Mutating a minibinder against an archaeal VapC9 PIN-like protein

The target is the VapC9 PIN-like domain-containing protein from Archaea, possibly one domain of it: MATHRIRNTEVRTSSTGLLVLLDTSFVLTCLRQRLDYEPALQELLHTRVSVAIIDGVMLELQRLARVGKWNTSSLARIALDIVARGAIELVDTPLGVPDTDTSLLTFALGTRRETAIATVDSDLRRLLGLNGLTVISPRSHSKLTVFRGSRFRPL

The starting binder is: DEAERFVRKYQRELDRLERENERQARKRDRRSKRRRKRIKKMIKAMRRFLKRFRKNNKKLDPEDRELFEDAFTVIFERLIRSLRRLMRQ

Computed backbone of the complex, before any changes:
Amino acid sequence: MATHRIRNTEVRTSSTGLLVLLDTSFVLTCLRQRLDYEPALQELLHTRVSVAIIDGVMLELQRLARVGKWNTSSLARIALDIVARGAIELVDTPLGVPDTDTSLLTFALGTRRETAIATVDSDLRRLLGLNGLTVISPRSHSKLTVFRGSRFRPL
Amino acid sequence: DEAERFVRKYQRELDRLERENERQARKRDRRSKRRRKRIKKMIKAMRRFLKRFRKNNKKLDPEDRELFEDAFTVIFERLIRSLRRLMRQ
């Protein structure tokens, strides 16, 4: 019955905030719109949040900072600076998979930590929602919206 | 070559699910129509996910391709099971 459980090293208390994993598109969109996402997330979700990116997103930001068009490259460098200062947690994925979407889905579905995903990609949103995950996306004028996932239990 | 066989396998599975979803069009109520439309959008998203797999797999060294295919299979099979469950509701 619990064959889909993935074991993680974690320390958890009842007061631990919701983990919000950001994808590359979400980070860059928020920076472009000058959206302060952490307070906005806490207001939207009515809870403390812990903001993080997976290693695949880190690698994407590094690539964009190096070879992206100057607007995107500039935003990516800002994002990397925020990560370097510790304002965004870096989460390692055990798969070492180069496809960020696959790694994100695998981590989010396997972790015991309550997790939501922040993305602008409607396809990724649908796939995550199909598996019962909460998804946050930017809306117009520096606002966020939430999509609650459907629960399909158990096989 | 192995990746292309993998992609064709799942494309055929998605084609089957899409035909099954279309067959349910005999139920004409508003709720059933919304569900079929939602399922159609999810199948389309899964097709794009599969295309991303094919594109990204070509960029990998052979050793990494096997790991990527295994990880992708776990996720894609879970997505298919979830979609089938949604269709039976």

Every structure and effect on binding here is a computed prediction, and none has been measured.

1. Q: Is mutating leucine 83 to methionine, in binder helix 3, predicted to strengthen or weaken binding?
A: It is predicted to weaken it greatly. Leu83 only grazes the target's Leu130, yet with methionine the binder cannot be placed reliably. So faint a contact does not explain the loss. The starting sequence remains the working design.

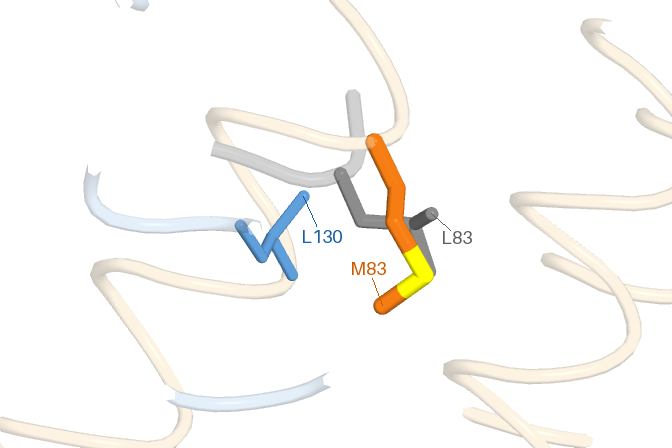
Leucine 83 to methionine, overlaid on the earlier pose near target Leu130, with the old side chain gray, the new one orange and target residues blue. Dashes in these pictures mark polar contacts in a single prediction; a bond that most other predictions lack is treated as absent in the text.

2. Q: How does predicted binding respond to alanine 45 to methionine, in binder helix 2?
A: It is severely impaired. Ala45 nestles against the target's Asp123, Arg126 and Leu127, while the variant has no dependable placement. A spot that fits a methyl group probably lacks room for a long side chain.

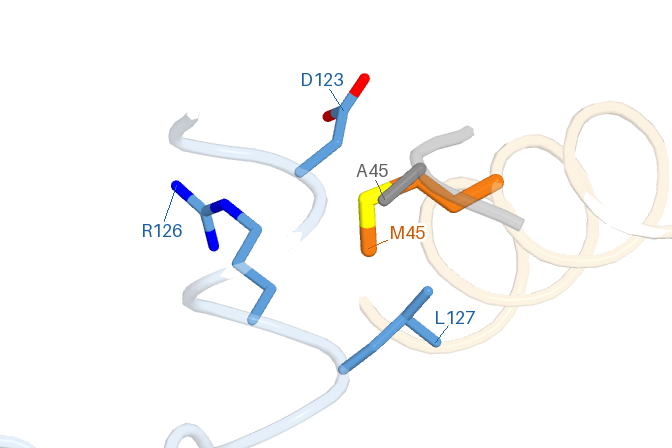
Alanine 45 to methionine, with target Asp123, Arg126 and Leu127.

3. Q: Does arginine 52 to glutamate, in binder helix 2, reduce the expected affinity?
A: Yes, predicted affinity falls sharply. Arg52 forms salt bridges with the target's Asp101 and Asp121, and with glutamate no clear binding arrangement emerges. Reversing the charge presumably turns attraction to these acids into repulsion.

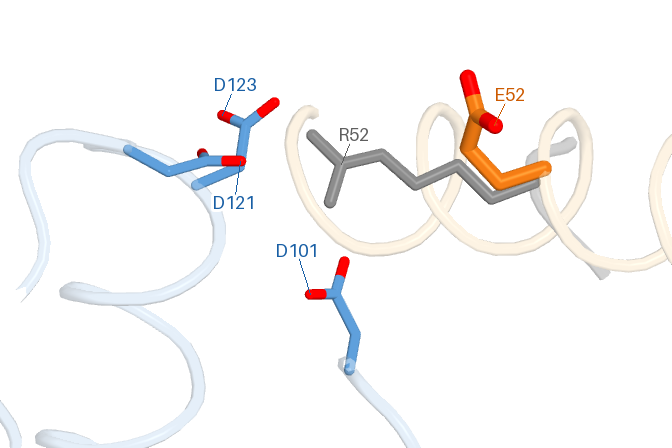
Arginine 52 to glutamate, overlaid on the earlier pose, with target Asp101, Asp121 and Asp123.

4. Q: Are arginine 38 to glutamine and asparagine 56 to histidine in binder helix 2, with arginine 78 to leucine and serine 82 to tryptophan in helix 3, predicted to strengthen or weaken binding?
A: They are predicted to weaken it greatly. In the working design, Arg38 brushes the target's Ser150 and Phe152, Asn56 hydrogen-bonds to its Asp99, and Arg78 and Ser82 rest on its Leu109 and Leu130, respectively. The variant's position is uncertain. A lost hydrogen bond or tryptophan's bulk could contribute, but no single mutation can be blamed.

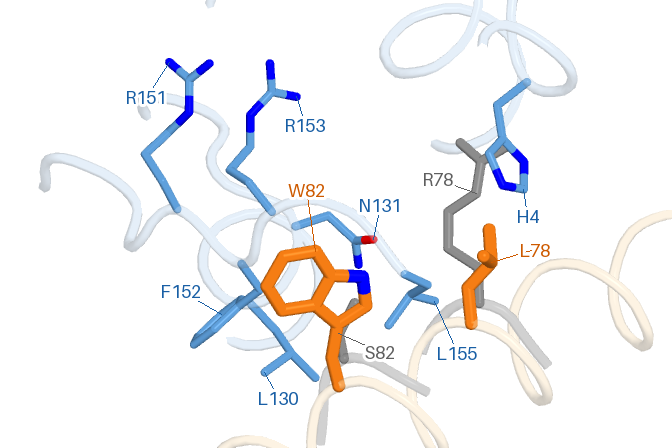
Serine 82 to tryptophan and arginine 78 to leucine, overlaid on the earlier pose, with target residues including Leu130, Asn131 and Phe152.

5. Q: What is the predicted binding outcome of arginine 52 to glutamine, in binder helix 2?
A: Predicted binding is badly impaired. The salt bridges to the target's Asp101 and Asp121 disappear, Gln52 finds no lasting partner, and the binder shifts. Glutamine is neutral, so avoiding repulsion is apparently not enough: this acidic patch seems to need the positive charge.

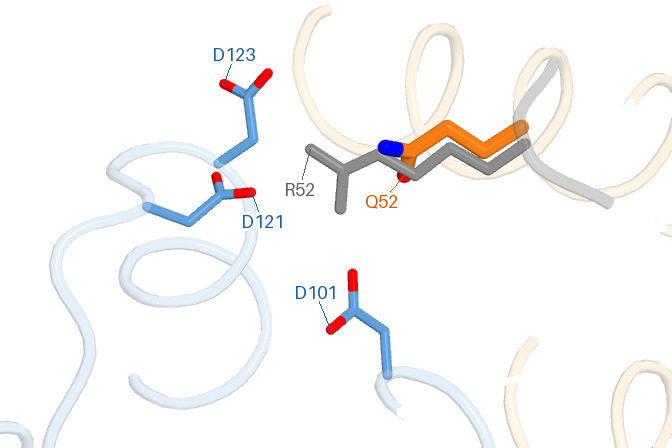
Arginine 52 to glutamine, with target Asp101, Asp121 and Asp123.

6. Q: Does aspartate 64 to glutamine, in binder helix 3, reduce the expected affinity?
A: No, predicted affinity rises greatly. Neither side chain holds a consistent contact with the target. Elsewhere, the binder's Arg52 trades its salt bridge to target Asp121 for one to Asp99, and its Leu79 gains contact with target Leu130. Removing a negative charge may ease the approach to an acidic surface, though the contacts do not establish the cause. This variant becomes the working design.

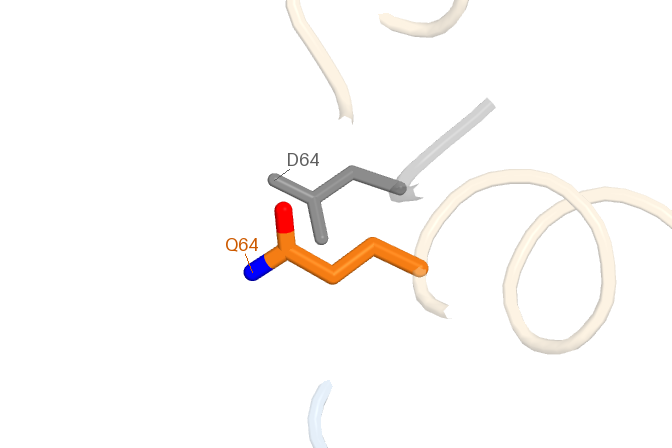
Aspartate 64 to glutamine, with no target residue close enough to be drawn.

7. Q: Is arginine 48 to tyrosine, in binder helix 2, predicted to strengthen or weaken binding?
A: It is predicted to weaken it considerably. Arg48 makes a salt bridge with the target's Asp123, and the tyrosine variant cannot be positioned with confidence. Tyrosine can donate a hydrogen bond, but it lacks the charge and flexible reach that likely suit this aspartate.

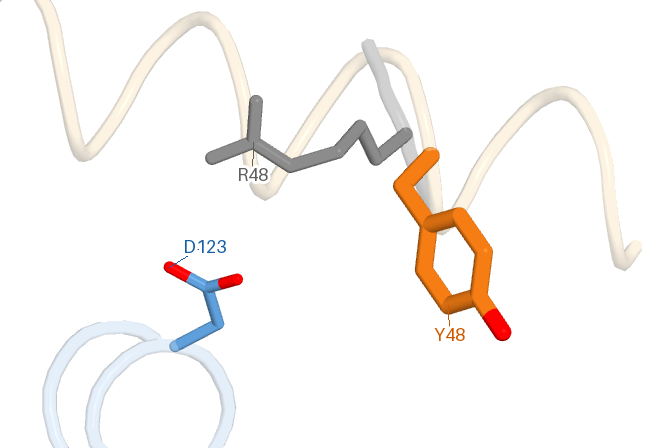
Arginine 48 to tyrosine, with target Asp123.

8. Q: How does predicted binding respond to phenylalanine 72 to leucine, in binder helix 3?
A: It is severely impaired. Phe72 makes only glancing contact with the target's Thr102, yet leucine leaves the complex without a reliable arrangement. That contact hardly accounts for the result; the ring may help support the binder's own helices.

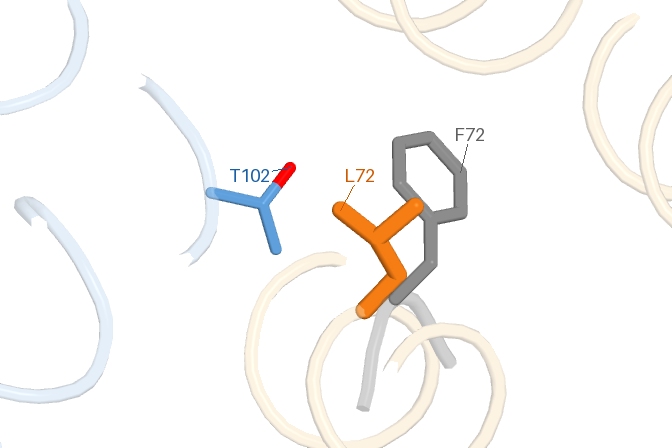
Phenylalanine 72 to leucine, with target Thr102.

9. Q: Does arginine 52 to tyrosine, in binder helix 2, reduce the expected affinity?
A: Yes, predicted affinity drops steeply. In the working design, Arg52 pairs with the target's Asp99 and Asp101 and also lies against Asp101. With tyrosine, no convincing placement is found. Acidic, neutral polar and aromatic replacements all fare poorly, which points to their shared lack of positive charge.

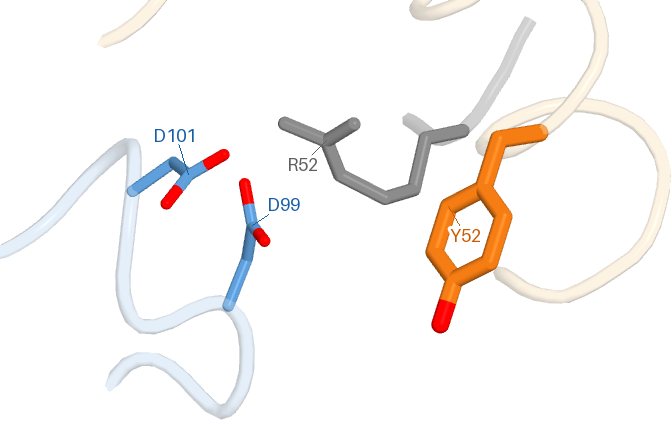
Arginine 52 to tyrosine, overlaid on the earlier pose, with target Asp99 and Asp101.

10. Q: Are glutamate 63 to glutamine, leucine 67 to phenylalanine, arginine 78 to isoleucine and leucine 86 to glutamate, all in binder helix 3, predicted to strengthen or weaken binding?
A: They are predicted to weaken it greatly. Glu63 and Leu67 have no regular target partners, whereas Arg78 leans on the target's Leu109 and Leu86 on its Leu130. The variant has no trustworthy placement. A charged glutamate beside a hydrophobic leucine is a plausible problem, but the four effects cannot be separated.

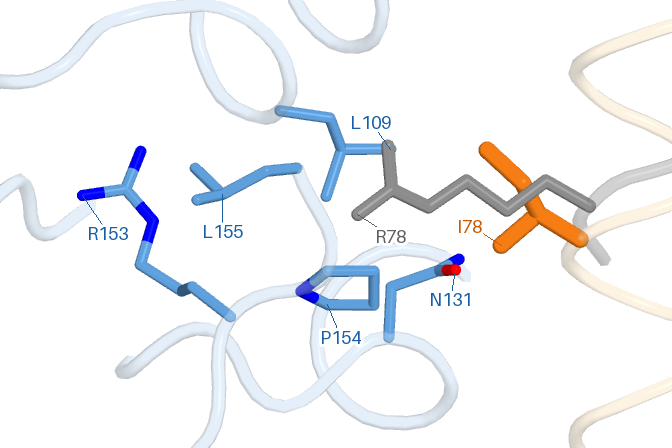
Arginine 78 to isoleucine, overlaid on the earlier pose, with target residues including Leu109 and Asn131.

11. Q: What is the predicted binding outcome of phenylalanine 72 to tyrosine, in binder helix 3?
A: Predicted binding is impaired. Where phenylalanine just skims the target's Thr102, Tyr72 presses against it and hydrogen-bonds to both Thr102 and target Asp99. However, the binder's Arg52 loses its salt bridge to Asp99, and its Ile75 loses contact with target Thr106. The hydroxyl may disturb the neighbouring fit, so new hydrogen bonds need not bring a net gain.

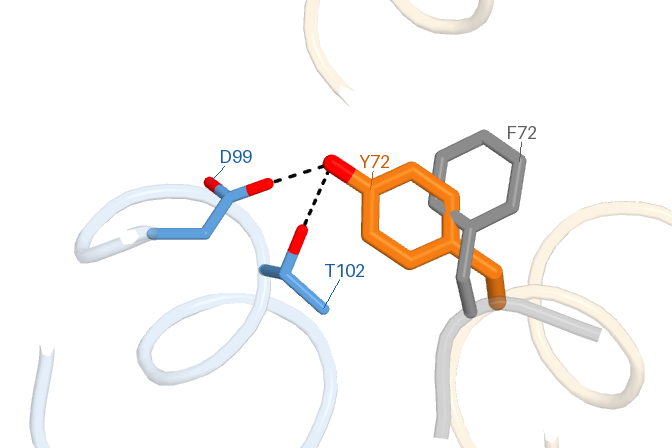
Phenylalanine 72 to tyrosine, with target Asp99 and Thr102.

12. Q: Do methionine 42 to leucine in binder helix 2, with phenylalanine 68 to histidine, isoleucine 75 to threonine and arginine 85 to glycine in helix 3, reduce the expected affinity?
A: No, predicted affinity increases. Leu42 settles against the target's Arg126 and Leu130, which methionine only brushes. His68 keeps phenylalanine's contacts with target Val97, Asp99 and Thr102 and adds a hydrogen bond to Asp99. Thr75 exchanges isoleucine's packing against target Leu105 and Thr106 for a hydrogen bond to Thr106. Position 85 stays clear of the target.

Elsewhere in the binder, Phe49 gains contact with target Asp101, Asn56 with Asp99, and Arg78 hydrogen-bonds to the backbone of target Leu109. Meanwhile, its Arg52 loses the bridge to Asp99, and its Leu79 and Leu83 lose their packing against Leu130. Matching polar side chains to polar partners may help, though the credit belongs to the set. All four mutations enter the working design.

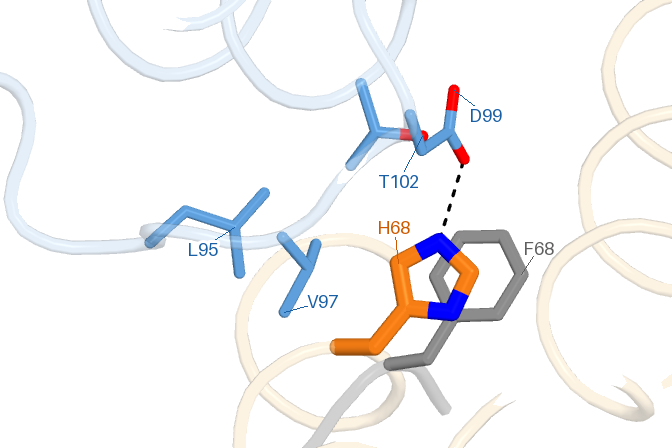
Phenylalanine 68 to histidine, with target Leu95, Val97, Asp99 and Thr102.

13. Q: Is serine 82 to tyrosine, in binder helix 3, predicted to strengthen or weaken binding?
A: It is predicted to weaken it greatly. Ser82 sits against the target's Leu130 and hydrogen-bonds to its Asn131. Tyrosine touches both but loses the hydrogen bond, and the binder moves. The site probably prefers a small side chain, a reading consistent with the tryptophan variant in step 4.

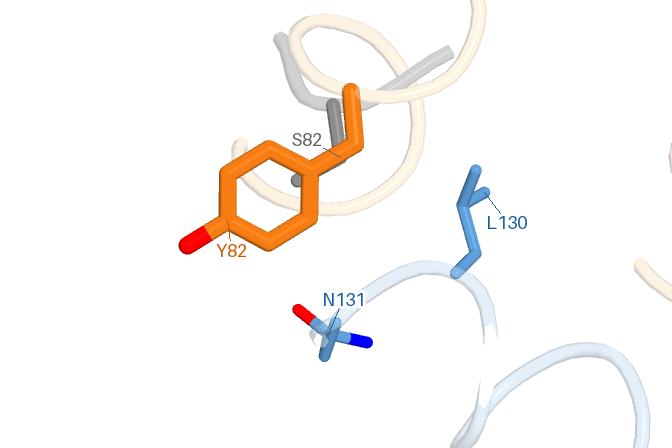
Serine 82 to tyrosine, with target Leu130 and Asn131.

14. Q: How does predicted binding respond to phenylalanine 53 to leucine in binder helix 2, leucine 60 to methionine in the following loop, and leucine 79 to phenylalanine and leucine 86 to proline in helix 3?
A: It is about unchanged, although the binder repositions. Position 53 loses a faint contact with the target's Asp99, and position 60 leaves target Val97 and Pro98. Position 79 moves from target Leu127 to Leu130 and Leu155, and position 86 from Leu130 to Pro154. The binder's Arg35, Arg38 and Leu42 also reach Leu155, while its Phe49 loses target Asp101 and its Asn56 loses Asp99. Gains at the target's C-terminus seem to offset the losses, and the working design stays as it is.

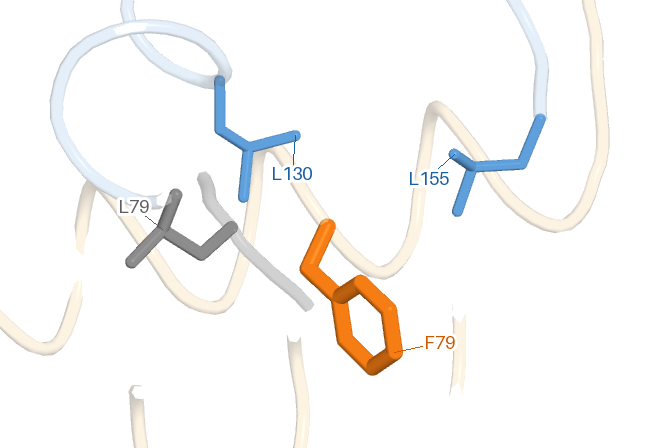
Leucine 79 to phenylalanine, with the old binder overlaid on the new pose beside target Leu130 and Leu155.

15. Q: Do phenylalanine 53 to tryptophan in binder helix 2, with phenylalanine 72 to histidine, leucine 83 to methionine and leucine 86 to phenylalanine in helix 3, reduce the expected affinity?
A: Yes, predicted affinity falls sharply. Position 53 swaps a slight contact with the target's Asp99 for packing against its Thr102, which position 72 no longer touches. Met83 engages target Leu130 more fully than leucine does, Phe86 engages it less, and the binder's Arg52 regains its bridge to target Asp121. These mixed changes do not explain so large a loss, although Met83 and other replacements of Phe72 also fare poorly alone.

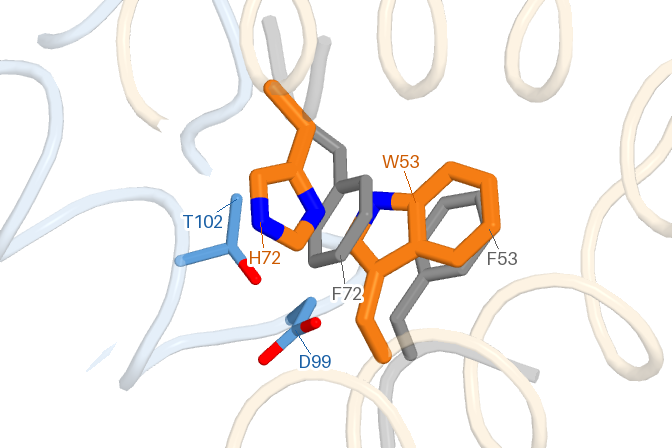
Phenylalanine 53 to tryptophan and phenylalanine 72 to histidine, with target Asp99 and Thr102.

16. Q: Are arginine 35 to leucine, lysine 41 to glutamine, methionine 46 to phenylalanine and phenylalanine 49 to leucine, all in binder helix 2, predicted to strengthen or weaken binding?
A: They are predicted to weaken it greatly. Arg35 has no stable target contact, Lys41 lies against the target's like-charged Arg126, and Met46 grazes its Leu127. Phe49 spans target Asp101, Thr102, Leu105 and Leu127. The variant cannot be placed dependably. Losing that broad ring may outweigh any relief of charge repulsion, but neither change is tested alone.

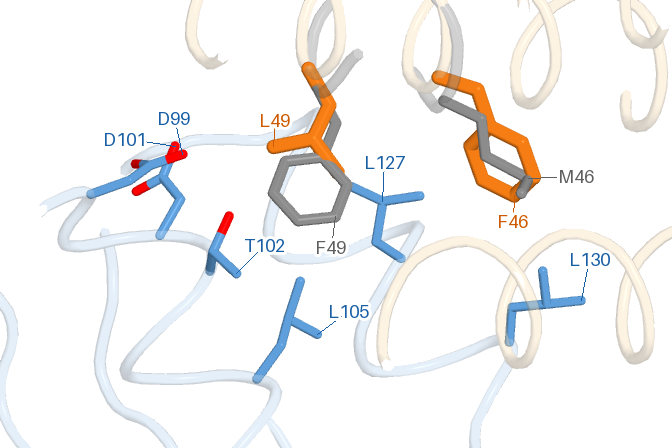
Phenylalanine 49 to leucine and methionine 46 to phenylalanine, with target residues including Asp101, Thr102, Leu105 and Leu127.

The best design overall comes from step 12 and carries Leu42, Gln64, His68, Thr75 and Gly85. Its interface is modelled with confidence, and it is predicted to bind far better than the start: DEAERFVRKYQRELDRLERENERQARKRDRRSKRRRKRIKKLIKAMRRFLKRFRKNNKKLDPEQRELHEDAFTVTFERLIRSLRGLMRQ

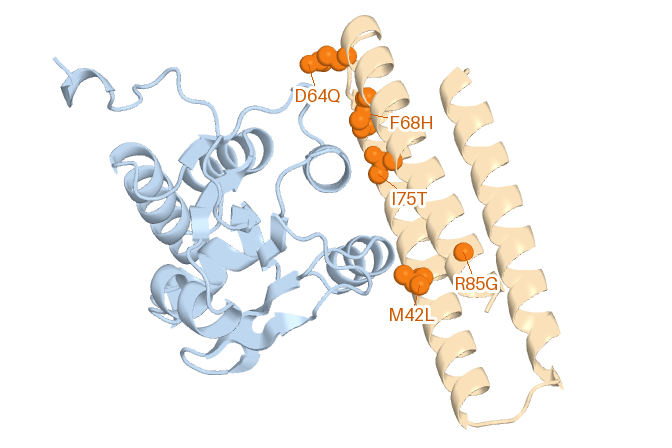
The final complex, with the target pale blue, the binder pale orange and the side chains that differ from the start as orange spheres.

What does this target want from a binder? On helix 2, the predictions favor arginines at 48 and 52, facing the target's Asp123 and Asp101, and a small residue at 45. The binder's Phe49 covers target Leu105 and Leu127, while its leucines at 42, 79 and 86 give hydrophobic contact with target Leu127 or Leu130.

Along the target's loop, the favored design sets Leu60 and a neutral Gln64 against Val97, with Asn56 and His68 hydrogen-bonding to Asp99. Further along binder helix 3, Thr75, Arg78 and Ser82 hydrogen-bond to the target's Thr106, Leu109 backbone and Asn131, respectively. Leu42, His68 and Thr75 are supported only as part of a group.

The predictions favor keeping the binder's Phe72 and Leu83 despite their slight target contacts. They argue against bulk at 45 or 82, aspartate at 64, and giving up the positive charge at 48 or 52.